# Reviewing a minibinder against Holliday junction resolvase

The starting design was a helical minibinder of 63 residues, set against a helix and neighbouring loops of Holliday junction resolvase from Mycobacteriales. All structures and binding effects described here were computed, not measured.

Target sequence: MTATTFHVEGIPAPQGSKRHVGHGRLIESSKALKPWRERVAWTAREHNVPLRTGAVTVRLAFVMPRPVSTPKTRTPPAMRKPDLDKLTRGVFDALSGLCFEDDARVVDLRATKRLAAAGEKPGLTITISDLTEELA

Starting binder sequence: DEEYEDSELTEEELEEFTPEEMALSDSLGLRLITEEGMDYDDMMEESWKQFRREVRRMRRARQ

Structure prediction before any mutation:
């Protein structure tokens, strides 16, 4: 079983958050997600991540940008929006059809988010593995 | 009328960003949070507005 791990630099963007402000132009909010989704997809392509057709395990480790109000001597948990599930959905939309056939193939998911340490750039580390049934 | 000024990029203008344009999006958002103390939702909205404006300017300058 070979896992693929790659790192995406950038500010993680949540799917669907605040995209419904103003009914006629909701698309602006969802389009704000687009640069992040393209960064994820481009990075996967640069790393030659294969399209997996079987069951997969996914790990997502988000590093969120450090707000200016953050204590200088410690890094508290990332307890503010965006929600981890919405961040995860945004990444799945970028990976579906590229790294795995669709979200239904993901049978094991671990997602975390934390604040960047002082001087650390925000981003996301993605690990994708096959879950292959062993035959006797 | 007013839609043209703030909310409207054509689907073609939004289709494929260059690596330079994607890096711009990152730097705009990062500054808003780490230097100006904007909350995340406000940063997403403001950085998107600034990003659209700047991409439009960059692409026009190439014509």
């Amino acid at each position: 079983m070979t896992a693929t791990t790659f790192h995406v630099e950038g500010i993680p963007a949540p799917q669907g958050s605040k995209r419904h402000v103003g009914h006629g132009r909701l698309i602006e909010s969802s389009k704000a997600l687009k640069p992040w989704r393209e960064r994820v997809a481009w990075t996967a392509r640069e790393h030659n991540v294969p399209l997996r057709t079987g069951a997969v395990t996914v790990r997502l480790a988000f590093v969120m940008p450090r707000p200016v109000s953050t204590p200088k001597t410690r890094t508290p948990p990332a307890m503010r929006k965006p929600d981890l599930d919405k961040l995860t959905r945004g990444v799945f939309d970028a990976l579906s059809g590229l790294c795995f056939e669709d979200d239904a193939r993901v049978v094991d998911l671990r997602a975390t988010k934390r604040l960047a340490a002082a001087g650390e750039k925000p981003g996301l580390t993605i690990t994708i593995s096959d879950l292959t049934e062993e035959l006797a | 009328d007013e839609e043209y000024e703030d909310s409207e990029l054509t689907e073609e203008e939004l289709e494929e960003f260059t690596p330079e344009e994607m890096a711009l999006s990152d730097s705009l958002g990062l500054r808003l949070i780490t230097e100006e103390g904007m909350d995340y939702d406000d940063m997403m909205e403001e950085s998107w507005k600034q990003f659209r404006r700047e991409v439009r300017r960059m692409r026009r300058a190439r014509q």

Binder residues Phe17, Ser25, Trp48 and Phe51 gathered around Pro35 on the target helix, while Pro19 and Met22 met target Trp42. Binder Glu11 and Asp26 formed salt bridges with target Lys31 and Arg39, respectively. Binder Leu30, Ile33 and Tyr40 covered the loops, with Tyr40 hydrogen-bonding to the backbone of target Pro12.

## L9M and M44R

Predicted affinity rose with L9M and M44R, and this variant became the current lead. In binder helix 4, Met44 had rested against target Ala13 and Ala32. Arginine, a long hydrogen-bond donor, reached the backbone of target Ile11 and Pro12. In a binder loop, Met9 gained a backbone hydrogen bond to target Lys31, where leucine had made no lasting contact. Either substitution could have helped.

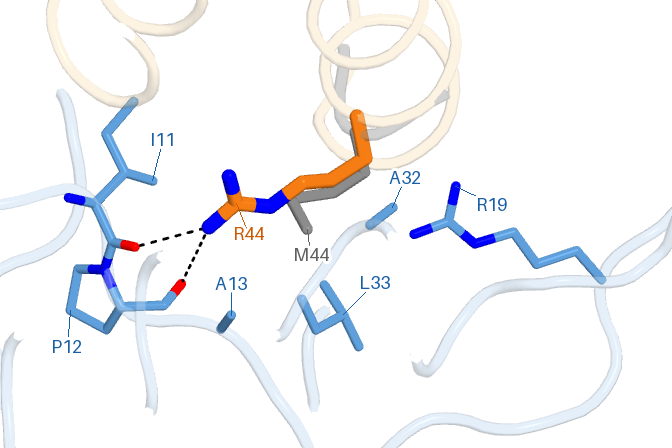
M44R beside target Ile11, Pro12 and Leu33, with the old side chain gray, the new one orange and target residues blue. These views use one predicted model apiece and draw its polar contacts as dashes; some don't hold up in repeat predictions, and the text doesn't count them.

## E8D, S25H and D26A

Adding E8D, S25H and D26A put the design far ahead in the prediction, and all were carried forward. The shorter Asp8 formed a salt bridge from its loop to target Lys31. In helix 3, His25 kept serine's contact with target Pro35, while Ala26 gave up the salt bridge to target Arg39. Binder Arg44 shifted to the backbone of target Ala32. This mix of gains and losses did not readily explain so large an improvement.

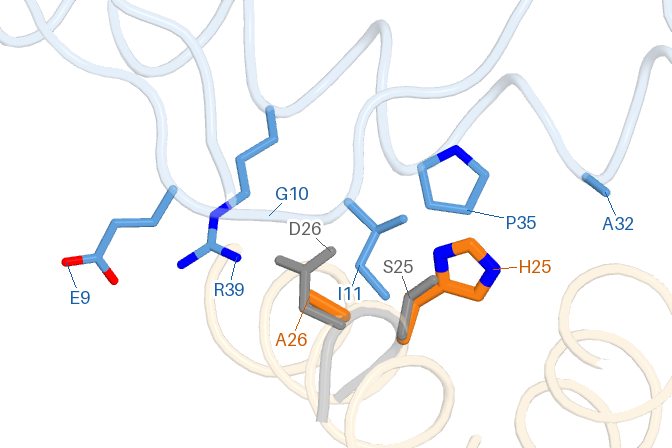
D26A and S25H with target Gly10, Ile11, Pro35 and Arg39.

## D8E, A26D and R44M

Predicted affinity fell sharply with the reversions D8E, A26D and R44M. Binder Asp26 regained its salt bridge to target Arg39, but Glu8 lost the one to target Lys31, and Met44 lacked the hydrogen bond to target Ala32. The restored bridge apparently could not offset the other changes, and the current lead stood.

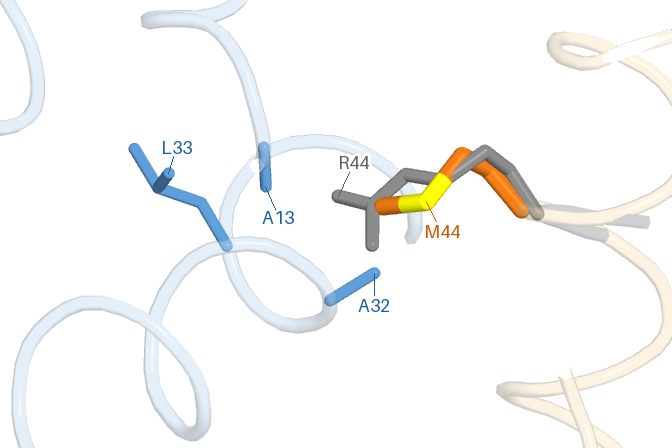
R44M near target Ala13, Ala32 and Leu33.

## E15V, D41P and E45D

The variant carrying E15V, D41P and E45D was much less likely to bind, by the model, and had no reliable placement. Glu15, in binder helix 2, had only grazed target Lys34 and Glu38, and binder Asp41 and Glu45 had no stable contacts. Proline lacks a backbone amide hydrogen, so it may have disrupted helix 4 beside binder Tyr40.

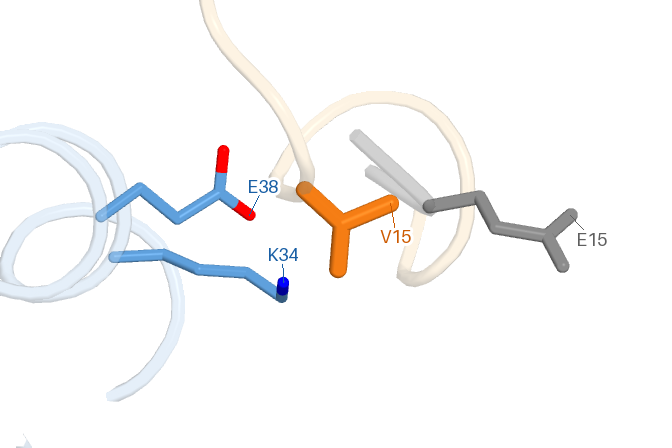
E15V laid onto the earlier design's pose, near target Lys34 and Glu38.

## L30V and Y40H

Together, L30V and Y40H were expected to reduce affinity greatly, and the bound arrangement became uncertain. Binder Leu30 had touched target Pro122, while Tyr40 had nestled among target Ile11, Pro14, Met64 and Pro82. A shorter valine and a smaller, more polar histidine may have covered these nonpolar surfaces poorly.

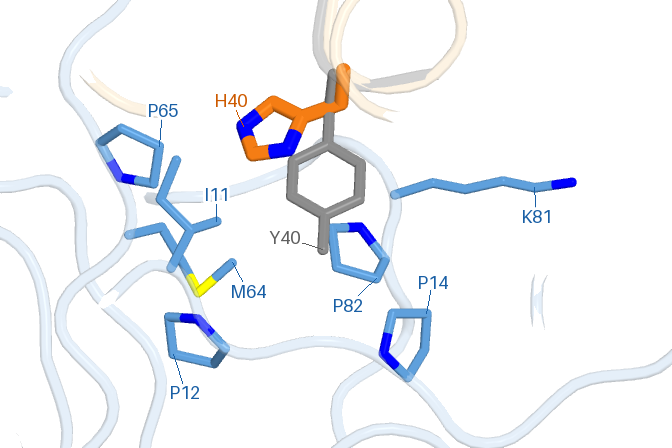
Y40H among target Ile11, Pro12, Pro14, Met64 and Pro82.

## L30V and R44D

Pairing L30V with R44D also came out far behind in the prediction, without a dependable complex. Aspartate could offer neither the reach nor the donor groups of binder Arg44 to the backbone of target Ala32. However, L30V was shared with the previous variant and could have contributed to both losses.

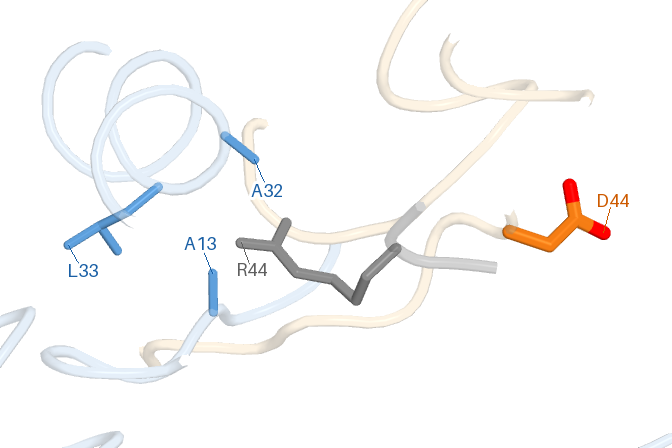
R44D superimposed on the earlier pose, with target Ala13, Ala32 and Leu33.

## H25D, I33Y and Y40I

With H25D, I33Y and Y40I, modelled affinity fell steeply, and no convincing pose emerged. Binder His25 and Ile33 had lain against target Pro35 and Pro65, respectively, where added charge or bulk may have fitted badly. Isoleucine at binder position 40 also removed the ring and hydroxyl that seemed suited to the target loops.

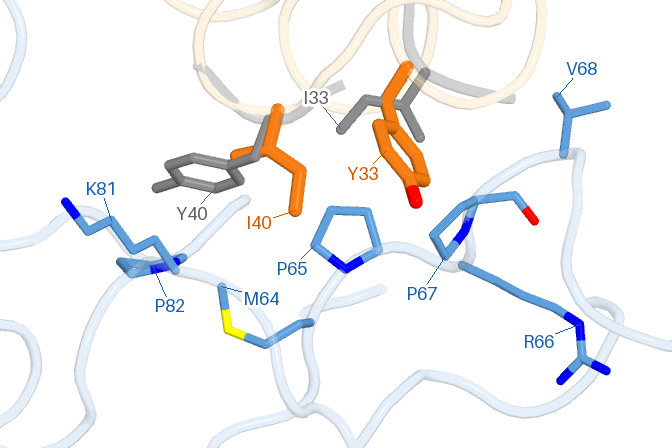
Y40I and I33Y laid onto the earlier pose, near target Met64, Pro65, Pro67 and Pro82.

## H25Y and D41L

H25Y and D41L made binding far less likely, by the model, leaving the binder's position unresolved. Tyrosine may have been too large for the space binder His25 occupied beside target Pro35. Binder Asp41 had no persistent target contact, so any cost of leucine there was not evident from the interface.

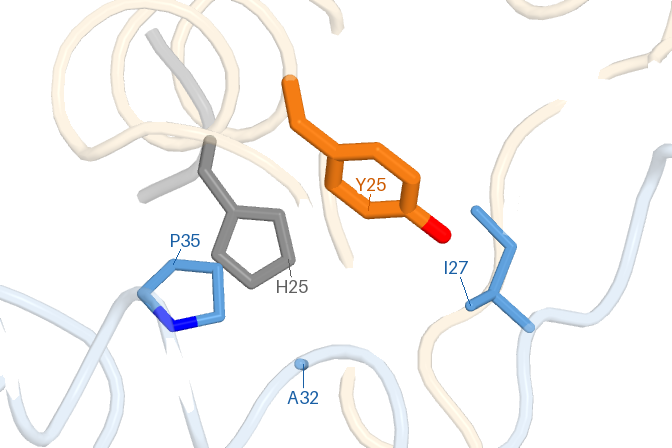
H25Y beside target Ile27, Ala32 and Pro35.

## A23L, I33M and E35Q

A large fall in predicted affinity followed A23L, I33M and E35Q, all in binder helix 3, and the variant could not be placed with confidence. Ile33 had leaned on target Pro65, whereas Ala23 and Glu35 had merely brushed target Arg39 and Val68. Flexible methionine may have fitted less snugly than branched isoleucine, but the contacts explained little.

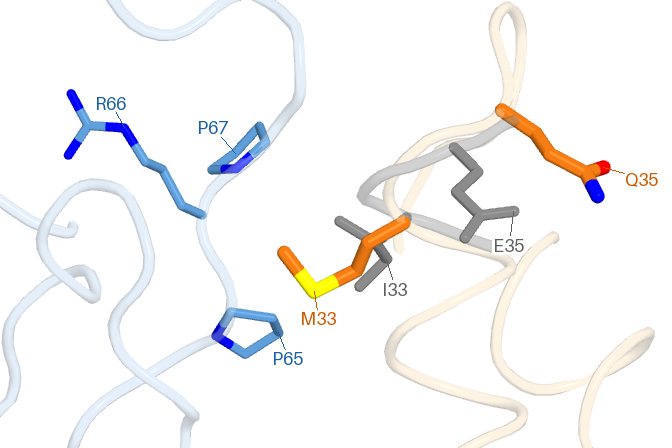
I33M and E35Q overlaid on the earlier pose, with target Pro65, Arg66 and Pro67.

## L14I and T34N

L14I and T34N were expected to enhance affinity, and both joined the current lead. In binder helix 2, Ile14 lay against target Lys31 and Lys34 and kept the backbone hydrogen bond to Lys34, just as leucine had. Asn34 in helix 3, like threonine, only skimmed target Arg66 and Val68. These unchanged contacts left the gain unexplained.

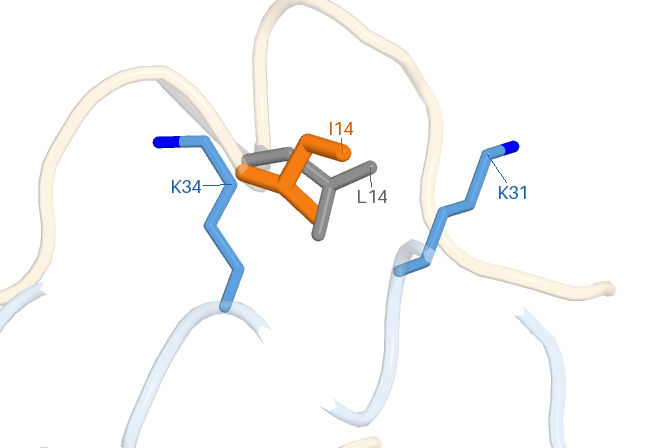
L14I against target Lys31 and Lys34.

## I14Q and A23Y

The combination of I14Q and A23Y finished far behind in the prediction. Binder Gln14 still touched target Lys34 but lost the backbone hydrogen bond to it and the packing against target Lys31. Binder Met9 also lost its bond to Lys31, and Tyr23 found no steady partner. A polar amide probably suited the lysines' hydrocarbon stems less well than leucine or isoleucine.

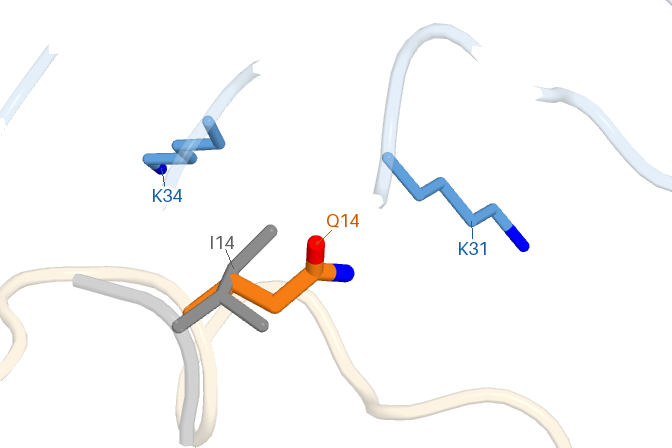
I14Q beside target Lys31 and Lys34.

## E16T, E45D and F51E

Computed affinity dropped heavily with E16T, E45D and F51E, and no trustworthy pose remained. Binder Glu16 had been peripheral and Glu45 had no lasting contact, but Phe51 in helix 4 had pressed against target Pro35. Replacing an aromatic ring with a carboxylate beside that nonpolar residue was a plausible cause, though not tested alone.

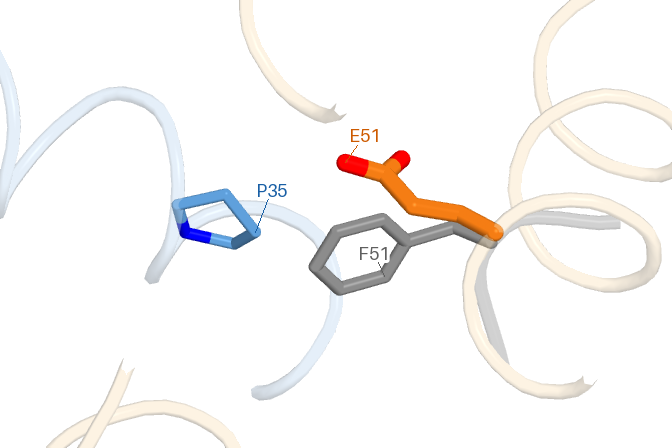
F51E laid onto the earlier pose, beside target Pro35.

## D8E and I14L

Restoring earlier residues through D8E and I14L made the design less likely to bind, by the model. Binder Leu14 made the same contacts as isoleucine. Binder Asp8 had only light contact with target Lys31 in the current lead, and the longer Glu8 sat near target Glu28, suggesting some cost from charge repulsion.

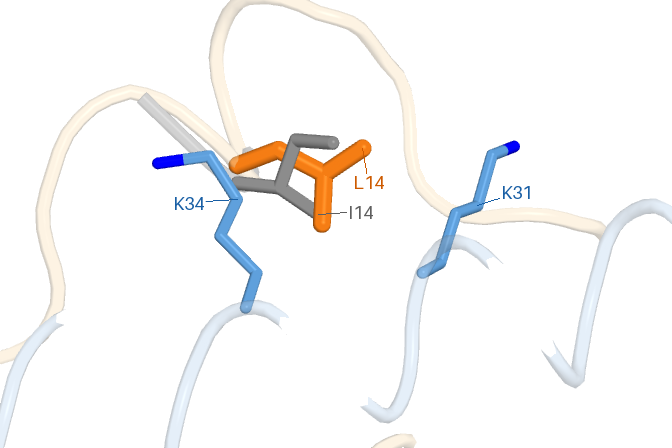
I14L with target Lys31 and Lys34.

## A23L and R52K

The variant with A23L and R52K came out behind in the prediction. Binder Leu23 packed against target Arg39, which alanine had scarcely reached, and Lys52 in helix 4 formed a new salt bridge with target Glu28. These apparently favorable additions did not account for the decline, and neither was kept.

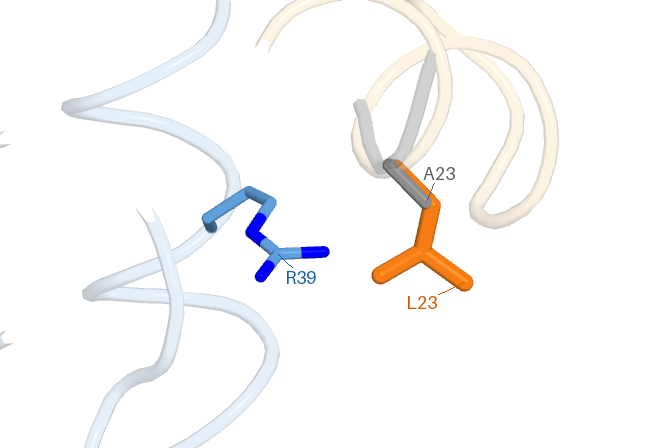
A23L next to target Arg39.

## M22W, Y40F and R44K

M22W, Y40F and R44K were expected to reduce affinity substantially, and gave no well-defined complex. Tryptophan may have crowded the site where binder Met22 met target Glu38, Arg39 and Trp42. Phenylalanine lacked tyrosine's hydroxyl and lysine lacked arginine's broad donor group, possibly compromising the hydrogen bonds to the backbone of target Pro12 and Ala32.

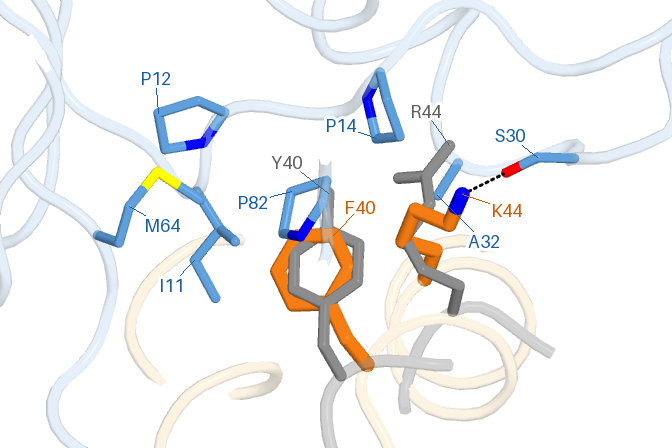
Y40F and R44K among target Pro12, Ala32, Met64 and Pro82.

## D8E and M22L

Predicted affinity fell with D8E and M22L. In binder helix 3, Leu22 gained contact with target Pro35 and a backbone hydrogen bond to target Arg39, but lost methionine's packing against Arg39 and Trp42. Binder Glu8 again approached target Glu28. Either drawback may have outweighed a salt bridge gained between binder Glu11 and target Lys31.

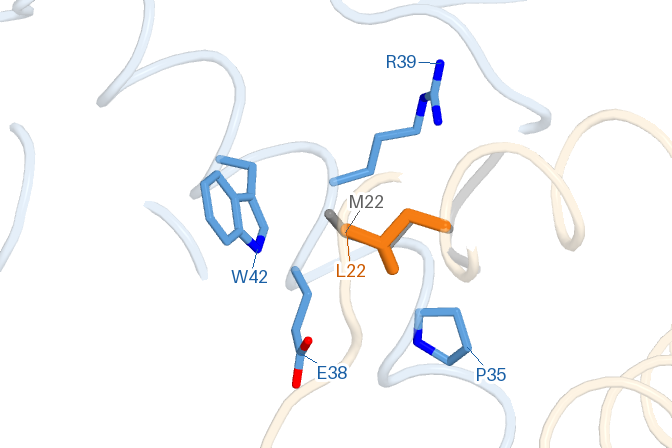
M22L with target Pro35, Glu38, Arg39 and Trp42.

## F17L and W48M

By the model, F17L and W48M left the design much less likely to bind. Phe17, in a binder loop, had spanned target Lys34, Pro35 and Glu38, whereas leucine hardly reached Glu38. In helix 4, Met48 retained contact with target Pro35 but lost tryptophan's coverage of Lys31 and Ala32. Binder Met9 and Ile14 also lost backbone hydrogen bonds, suggesting that one or both rings had steadied the neighbouring interface.

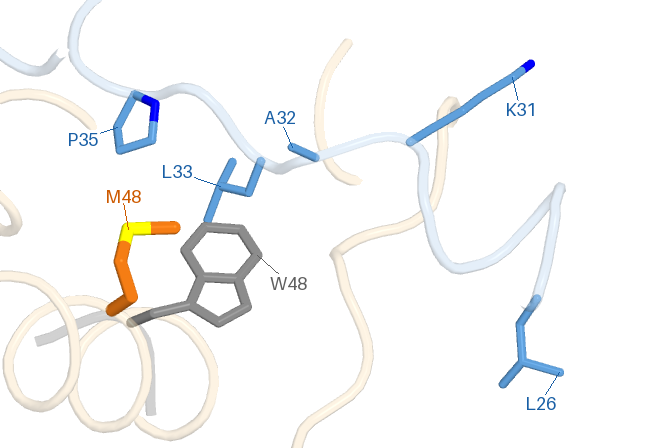
W48M near target Lys31, Ala32 and Pro35.

## The resulting design and what the predictions favored

The best design overall carried E8D, L9M, L14I, S25H, D26A, T34N and M44R. It came out far ahead of the start in the prediction, with a confidently modelled interface.

Final binder sequence: DEEYEDSDMTEEEIEEFTPEEMALHASLGLRLINEEGMDYDDMREESWKQFRREVRRMRRARQ

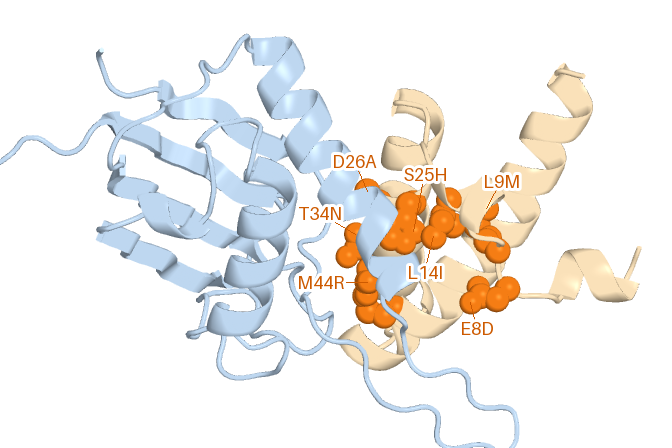
The final complex, with the target pale blue, the binder pale orange and side chains that differ from the start as orange spheres.

Along the target helix, the predictions favored rings around Pro35, supplied by binder Phe17, His25, Trp48 and Phe51. These were flanked by a branched nonpolar side chain at binder position 14, against target Lys31 and Lys34, and a flexible methionine at position 22, reaching target Trp42. Binder Leu30, Ile33 and Tyr40 provided nonpolar cover for the target loops, while Tyr40 and Arg44 offered hydrogen-bond donors to the target backbone. The preferred designs also had short side chains at binder positions 8 and 26, aspartate and alanine respectively.

The predictions disfavored shrinking the binder's aromatic residues, placing acids beside target Pro35, extending an acid toward target Glu28, making binder position 14 polar, and putting proline in helix 4. Added salt bridges did not reliably raise predicted affinity. Because every variant combined substitutions, these preferences remained inferences about the individual positions.